The target is the Rep_fac_C domain-containing protein from Strongyloidea.

Target sequence: MKRIELQVNYDDEGLNALLFTAQGDMRQALNNLQCTVTAYNYVSSENVLKVCDEPHPQLMANMLTLCAQQNVKEAAQIIHDFYRMGYSPEDIISNMFRVSKTVSLPEYVKMEFMKEIGLCHMRISEGLSSLLQLSGLVAKLCAVETK

Starting minibinder, 63 residues: PSEAMKELYKKLYERQLSRRKEILSLTEEASGGTEGGKKAIKKLKEAVEELKELWKEIEKEIN

Every structure and outcome here comes from a computed prediction of the interface, not from measurement.

Step 1. Predicted binding with S2H+Y9W worsens relative to the starting design, which serves as the template, the best design so far. Binder S2 lies in a loop with no lasting target contact, while Y9, on helix 1, rests against target L30 and L33. The variant cannot be placed reliably on the target. Tryptophan may be too bulky for that spot, but its effect cannot be separated from the histidine's. Neither mutation is kept.

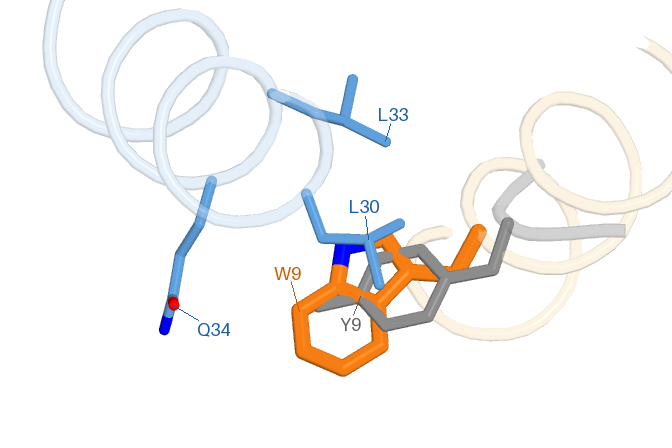
Y9W beside target L30, L33 and Q34, with the old side chain in gray, the new one in orange and target residues in blue. The close-ups each come from a single predicted structure, whose polar contacts are dashed; some don't hold up in repeat predictions, and the text doesn't count them.

Step 2. Computationally, the binder carrying R19L binds very unfavorably compared with the template. On helix 1, binder R19 hydrogen-bonds to target N16 and leans on target L19. With leucine, no dependable binding arrangement emerges. Leucine could supply nonpolar contact, but its side chain cannot form a hydrogen bond, which suggests that the polar link to N16 matters. The template is unchanged.

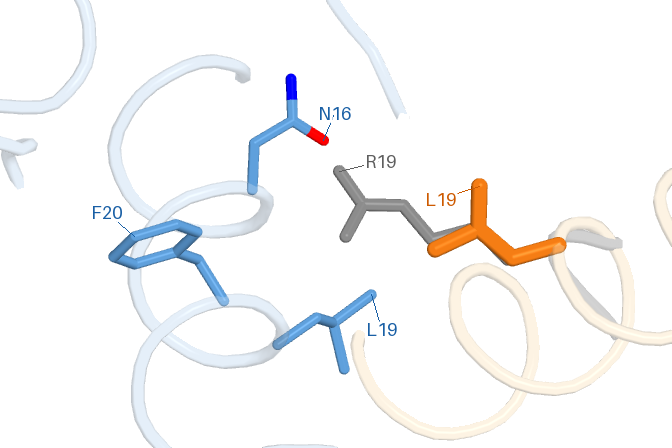
R19L, laid onto the template's pose, near target N16, L19 and F20.

Step 3. The binder bearing L12A is predicted to stick to the target far worse than the template. Binder L12 reaches from helix 1 into a hydrophobic patch formed by target L15, L18, L19, M26 and A29. The variant's position is uncertain, but alanine's lone methyl group would probably leave much of that patch uncovered. L12 stays.

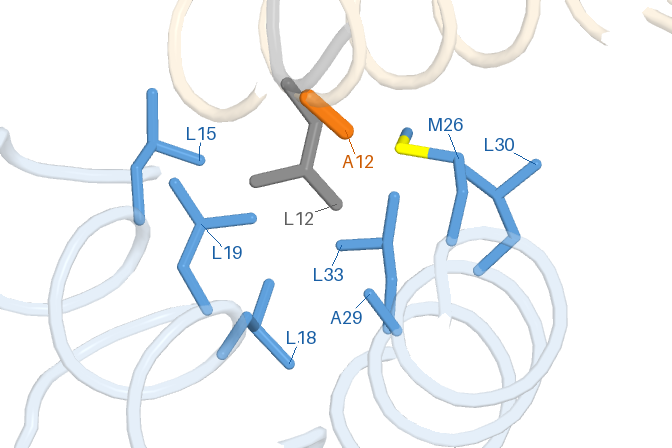
L12A, overlaid on the template's pose, among target L15, L18, L19, M26 and A29.

Step 4 is the entry for the L26V variant. Predicted verdict: a roughly equivalent binder. Binder L26, farther along helix 1, only grazes target E107, and valine makes no persistent contact. Shortening a side chain so marginal to the interface appears to matter little. The mutation is not carried forward.

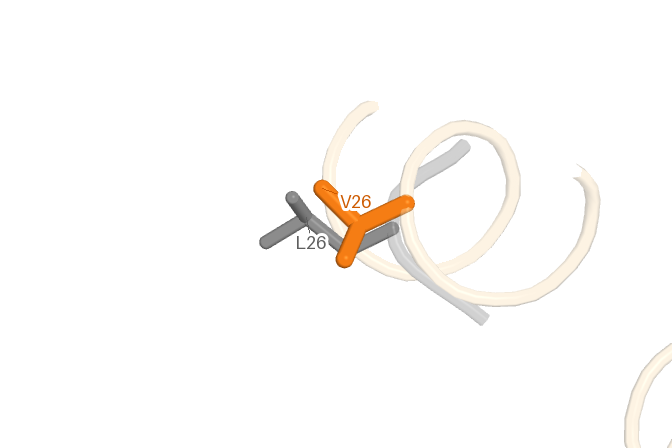
L26V, with the template laid onto the new pose and no target residue close enough to draw.

Step 5. Here is the call for M5L+R15Y: predicted binding is sharply down. Both sites are on helix 1. Binder M5 lies against target V8, L33, Q34 and V37. Binder R15 runs along target D12, L15 and L19, forming a salt bridge with D12 and a hydrogen bond to target N16. The variant has no trustworthy placement. Tyrosine lacks the charge for that salt bridge, and branched leucine is less adaptable than methionine, so either could be responsible. Both are dropped.

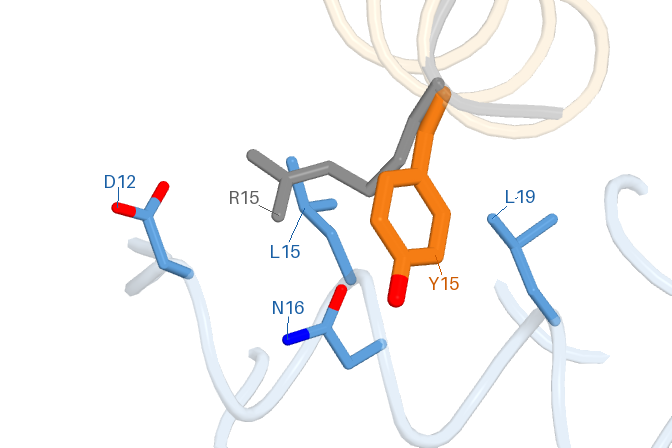
R15Y, superimposed on the template's pose, with target D12, L15, N16 and L19.

Step 6. The modelled complex between the target and the A4M+L54D variant is about as tight as the template's. On helix 1, binder A4 just brushes target L6 and V8, whereas methionine settles against V8. On helix 2, binder L54 contacts target R27, whereas aspartate finds no regular partner.

Elsewhere, binder Y13 and I58 gain contact with target M26, while binder M5, L8 and Q16 lose touch with target V8, L33 and M26, respectively. These gains and losses may cancel. The template stands.

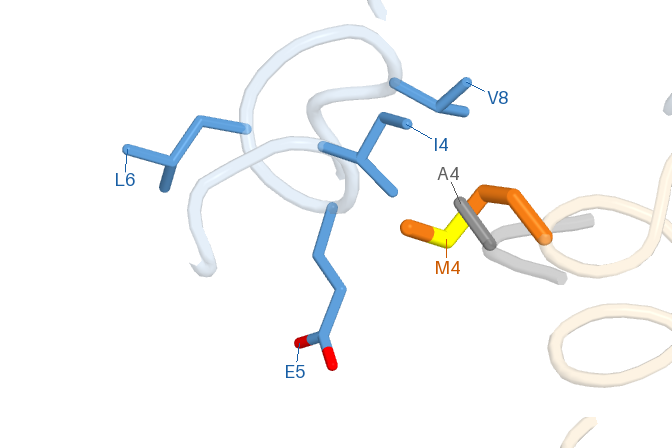
A4M next to target I4, E5, L6 and V8.

Step 7. Computed binding with L12E worsens greatly. The binder leucine that sits among target L15, L18, L19, M26 and A29 becomes a charged residue, and the complex is no longer well defined. Burying a carboxylate there would strip it of water without offering a compensating charge, a likely reason for the loss. The mutation is discarded.

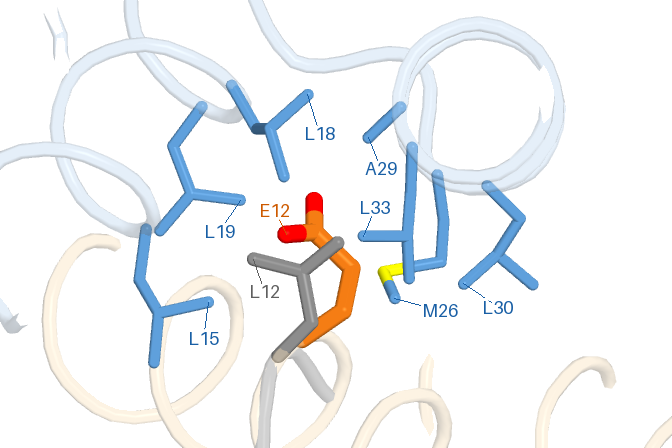
L12E, laid onto the template's pose, facing target L15, L18, L19, M26 and A29.

Step 8. Computationally, the binder carrying M5F+L54M compares unfavorably with the template. Binder M5 normally meets target V8, L33, Q34 and V37, and binder L54 meets target R27. The new contacts are too uncertain to read. A rigid phenyl ring may fit the surface around V37 less well than flexible methionine, although the change at 54 could also contribute. Neither is retained.

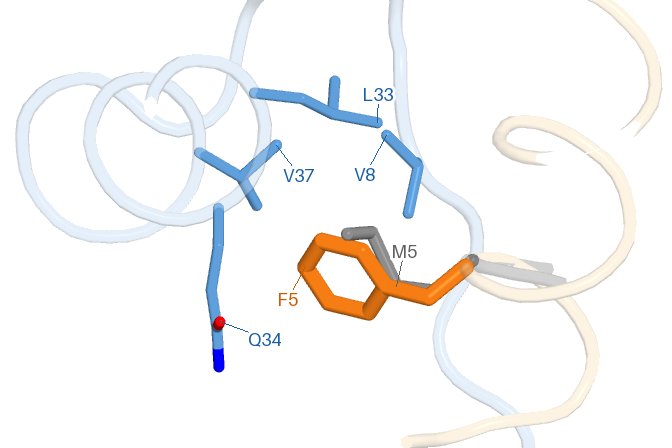
M5F with target V8, L33, Q34 and V37.

Step 9. The binder bearing L12A+E61D is expected to hold the target far less well than the template. Binder L12 covers the hydrophobic patch, and E61, on helix 2, forms a salt bridge with target R27. The variant finds no convincing orientation. L12A alone already causes a large predicted loss, so this says little about whether the shorter aspartate can reach R27. Both are set aside.

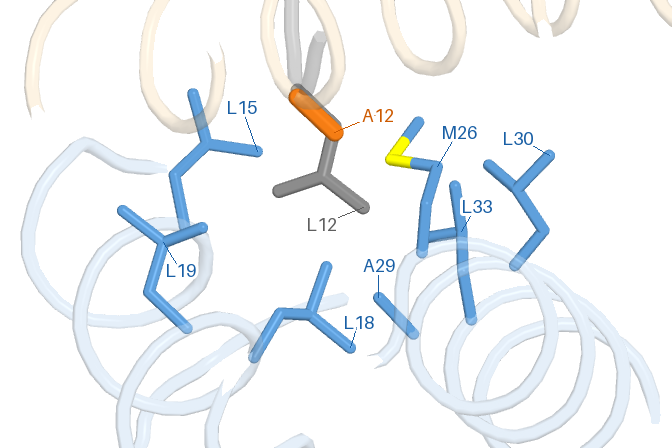
L12A amid target L15, L18, L19, M26 and A29.

Step 10 concerns the S2I+L12H variant. Computed verdict: a severely impaired binder. Binder S2 has no stable contact to lose, while L12 engages the nonpolar patch around target L18 and A29. Where the variant sits is unresolved. Histidine's flat, polar ring is the likelier cause, given the other replacements at 12, though this pair does not isolate it. The template is unchanged.

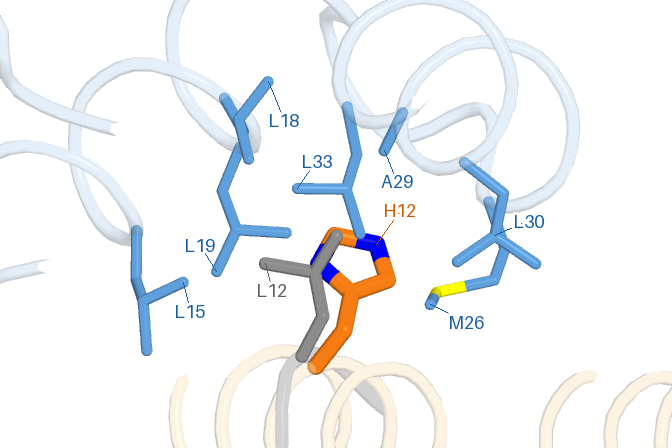
L12H, overlaid on the template's pose, with target L15, L18, L19, M26 and A29.

Step 11. The call for Y9K+R19I is that predicted binding falls steeply. In the template, Y9 covers target L30 and L33, and R19 hydrogen-bonds to target N16 while touching target L19. No reliable geometry is available for the variant. Lysine would bring a charge to a pair of leucines, and isoleucine would give up the hydrogen bond, so both are plausible liabilities. Neither goes forward.

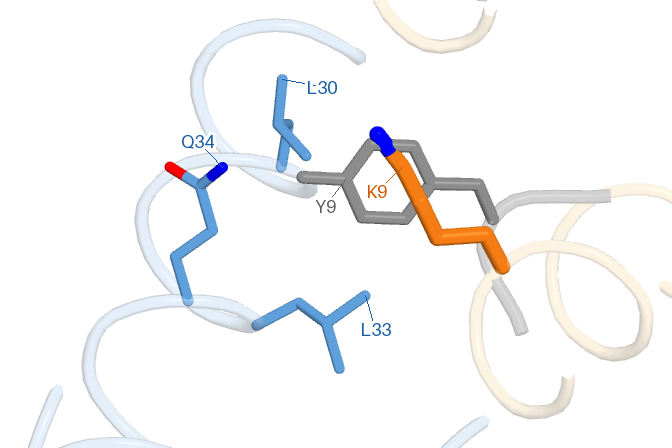
Y9K near target L30, L33 and Q34.

Step 12. The L54T variant is predicted to form a tighter complex with the target than the template does. Leucine at this helix 2 position rests on target R27, whereas threonine only skims target M26. Binder Y13 also picks up contact with M26, as binder Q16 loses it.

A smaller side chain may let the helices settle differently around M26. However, similar shifts occur in step 6 without a net gain, so the contacts do not fully explain the result. L54T enters the template.

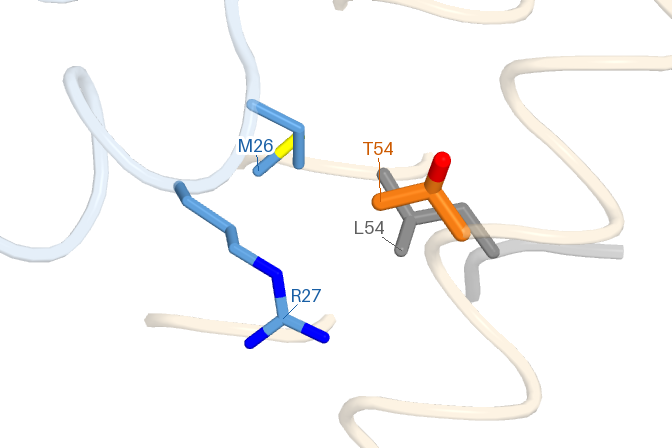
L54T beside target M26 and R27.

Step 13. Modelled binding with L12Q+R20T worsens by a wide margin. Besides L12 in the hydrophobic patch, this replaces binder R20, which reaches from helix 1 to hydrogen-bond with the backbone of target G24. The variant cannot be positioned with any certainty. Glutamine is probably too polar for the patch, and threonine may be too short to reach the backbone. Both are rejected.

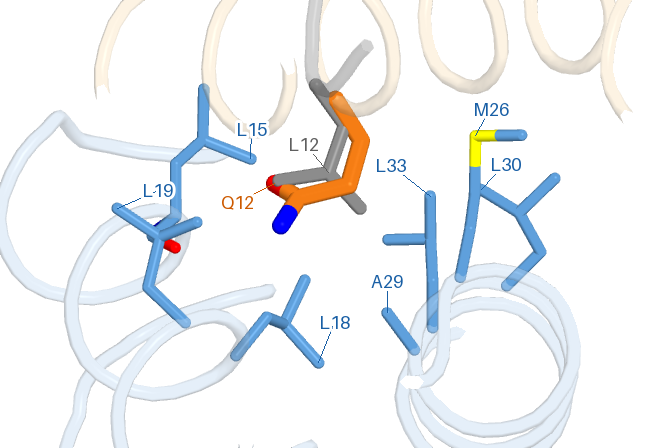
L12Q among target L15, L18, L19, M26 and A29.

Step 14. In the computation, the binder carrying Y9F+K11R binds less favorably than the template. Phenylalanine keeps the tyrosine's contacts with target L30 and L33. At position 11 on helix 1, arginine lies against target Y10 as lysine does, and adds a hydrogen bond to it. These contacts do not account for the decline, and an extra hydrogen bond evidently does not guarantee a gain. Y9 and K11 stay.

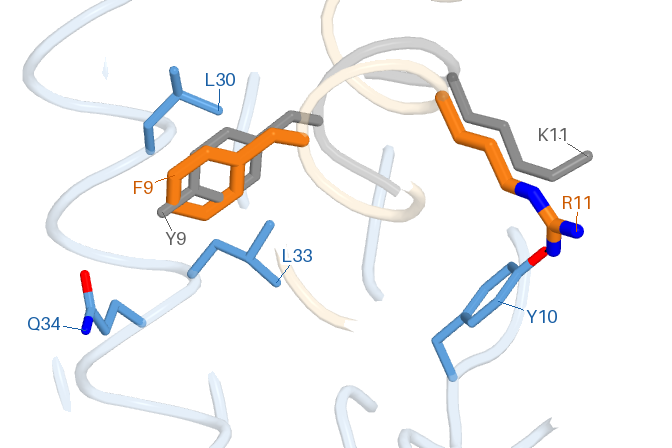
Y9F+K11R with target Y10, L30, L33 and Q34.

Step 15. The binder bearing Q16D+R19Q is predicted to stick to the target better than the template. On helix 1 of the current template, Q16 touches target L19 and hydrogen-bonds to the backbone of target G24. Aspartate keeps only the L19 contact. Glutamine at binder 19 gives up arginine's contact with target L19 but preserves the hydrogen bond to target N16. Meanwhile, binder R15 gains close contact with target D12, and binder Y13 leaves target M26.

Position 19 therefore seems to need hydrogen bonding more than positive charge, although neither mutation can be credited alone. Both join L54T in the template.

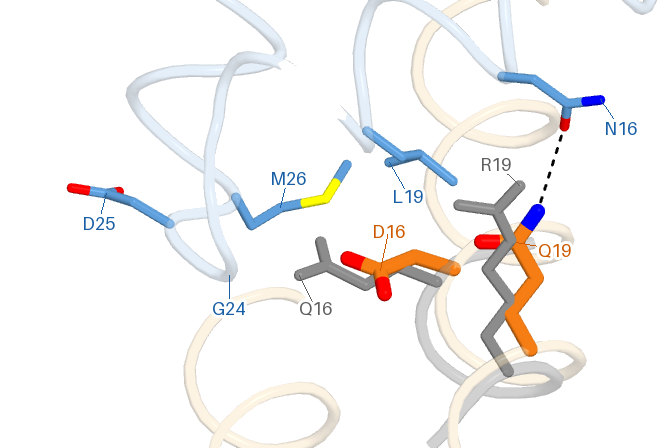
Q16D+R19Q near target N16, L19, G24, D25 and M26.

Step 16 is the entry for Y9F+R20Q. Predicted verdict: an impaired binder. Phenylalanine again sits against target L30 and L33. Glutamine at binder 20 loses the hydrogen bond to the target G24 backbone and finds no substitute, while binder D16 gains contact with target M26. The missing bond is a plausible cause, but Y9F also features in the decline at step 14 and may share the cost. Neither is kept.

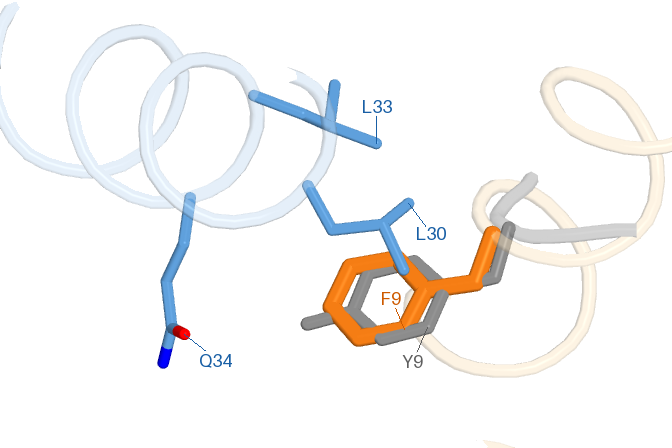
Y9F beside target L30, L33 and Q34.

Step 17. Here is the call for R20T: computed binding is far down. The hydrogen bond from binder R20 to the backbone of target G24 disappears, and threonine makes no sustained target contact. This single mutation isolates position 20. Arginine's length and its hydrogen-donating tip probably let it reach a backbone carbonyl that threonine cannot. R20 stays.

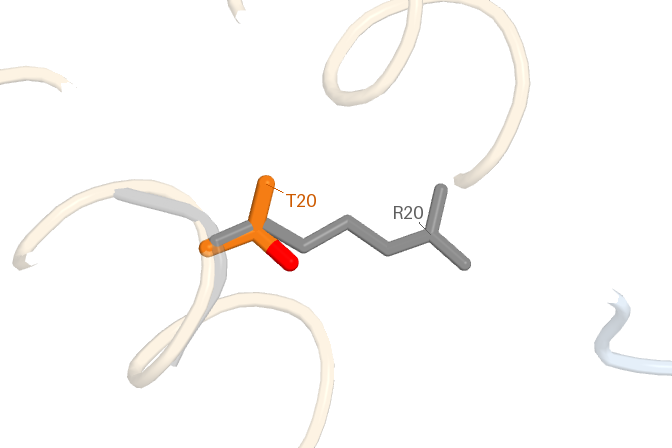
R20T, with the template laid onto the new pose and no target residue within drawing distance.

Step 18. The predicted complex between the target and the Q19I+R20M variant is much less tight than the template's. Isoleucine loses the hydrogen bond to target N16 and only brushes target N16 and L19. Methionine loses the bond to target G24 and has no consistent partner. Target M26 also loses contact with binder L12 and gains it with binder D16. Nonpolar side chains seem poorly suited to this polar edge of the site, though their separate costs are unknown. Both are dropped.

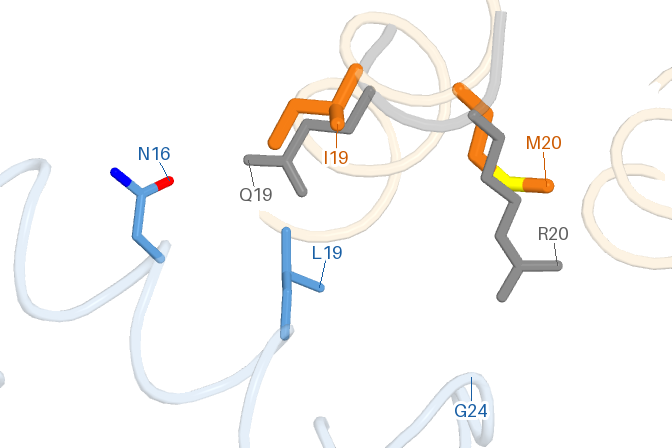
Q19I+R20M with target N16, L19 and G24.

Step 19. Predicted binding with L26N+A30S improves. Both binder positions lie on helix 1, and neither engages the target consistently before or after mutation, so the contacts offer no explanation. The more polar side chains might subtly alter the binder's own conformation, but that is conjecture. The pair enters the template.

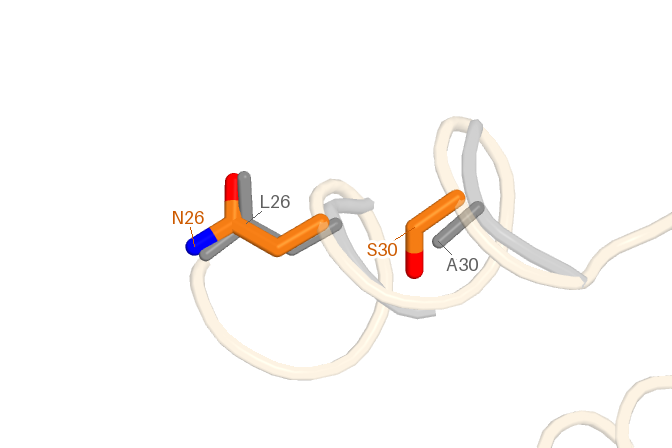
L26N+A30S, with no target residue near enough to draw.

The best design overall carries Q16D+R19Q+L26N+A30S+L54T. It is predicted to bind far better than the starting design, and its interface is modelled with confidence.

Final sequence: PSEAMKELYKKLYERDLSQRKEILSNTEESSGGTEGGKKAIKKLKEAVEELKETWKEIEKEIN

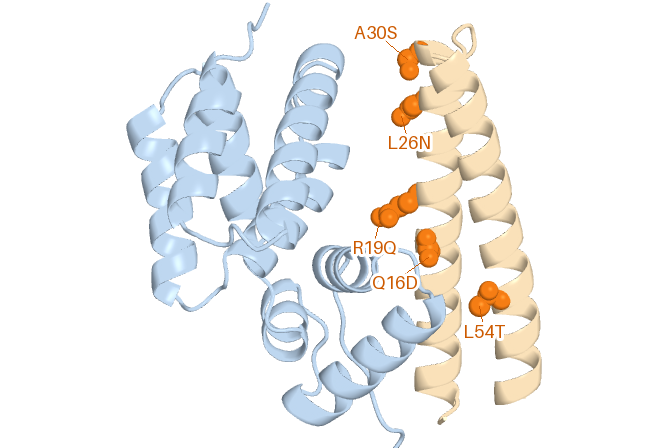
The whole final complex, with the target in pale blue, the binder in pale orange and side chains that differ from the start as orange spheres.

The predictions favor a binder helix that lays nonpolar side chains along the target's hydrophobic surface. At its center is binder L12, against target L15, L18, L19, M26 and A29. Alanine or glutamate there is very costly, as are pairs containing histidine or glutamine. Binder M5 covers target L33, Q34 and V37, binder L8 meets target V8, Y10 and L33, binder Y9 covers target L30 and L33, and binder K11 rests on target Y10. Keeping these is the safer choice, although M5, Y9 and K11 are changed only in pairs and L8 is untested.

Beside that core, the predictions favor polar side chains with suitable reach: arginine at binder 15 for target D12 and N16, a hydrogen-bonding residue such as glutamine at 19 for target N16, accompanied by aspartate at 16, and arginine at 20 for the target G24 backbone. On helix 2, binder L51 meets target M26, binder I58 meets target R27 and L30, and the acidic binder residues E57 and E61 form salt bridges with R27. Threonine is preferred to leucine at binder 54, and the binder pair N26 and S30 is favored for unclear reasons. The changes to avoid are a small, polar or charged residue at 12, a nonpolar one at 19, and any replacement at 20 that gives up the backbone hydrogen bond.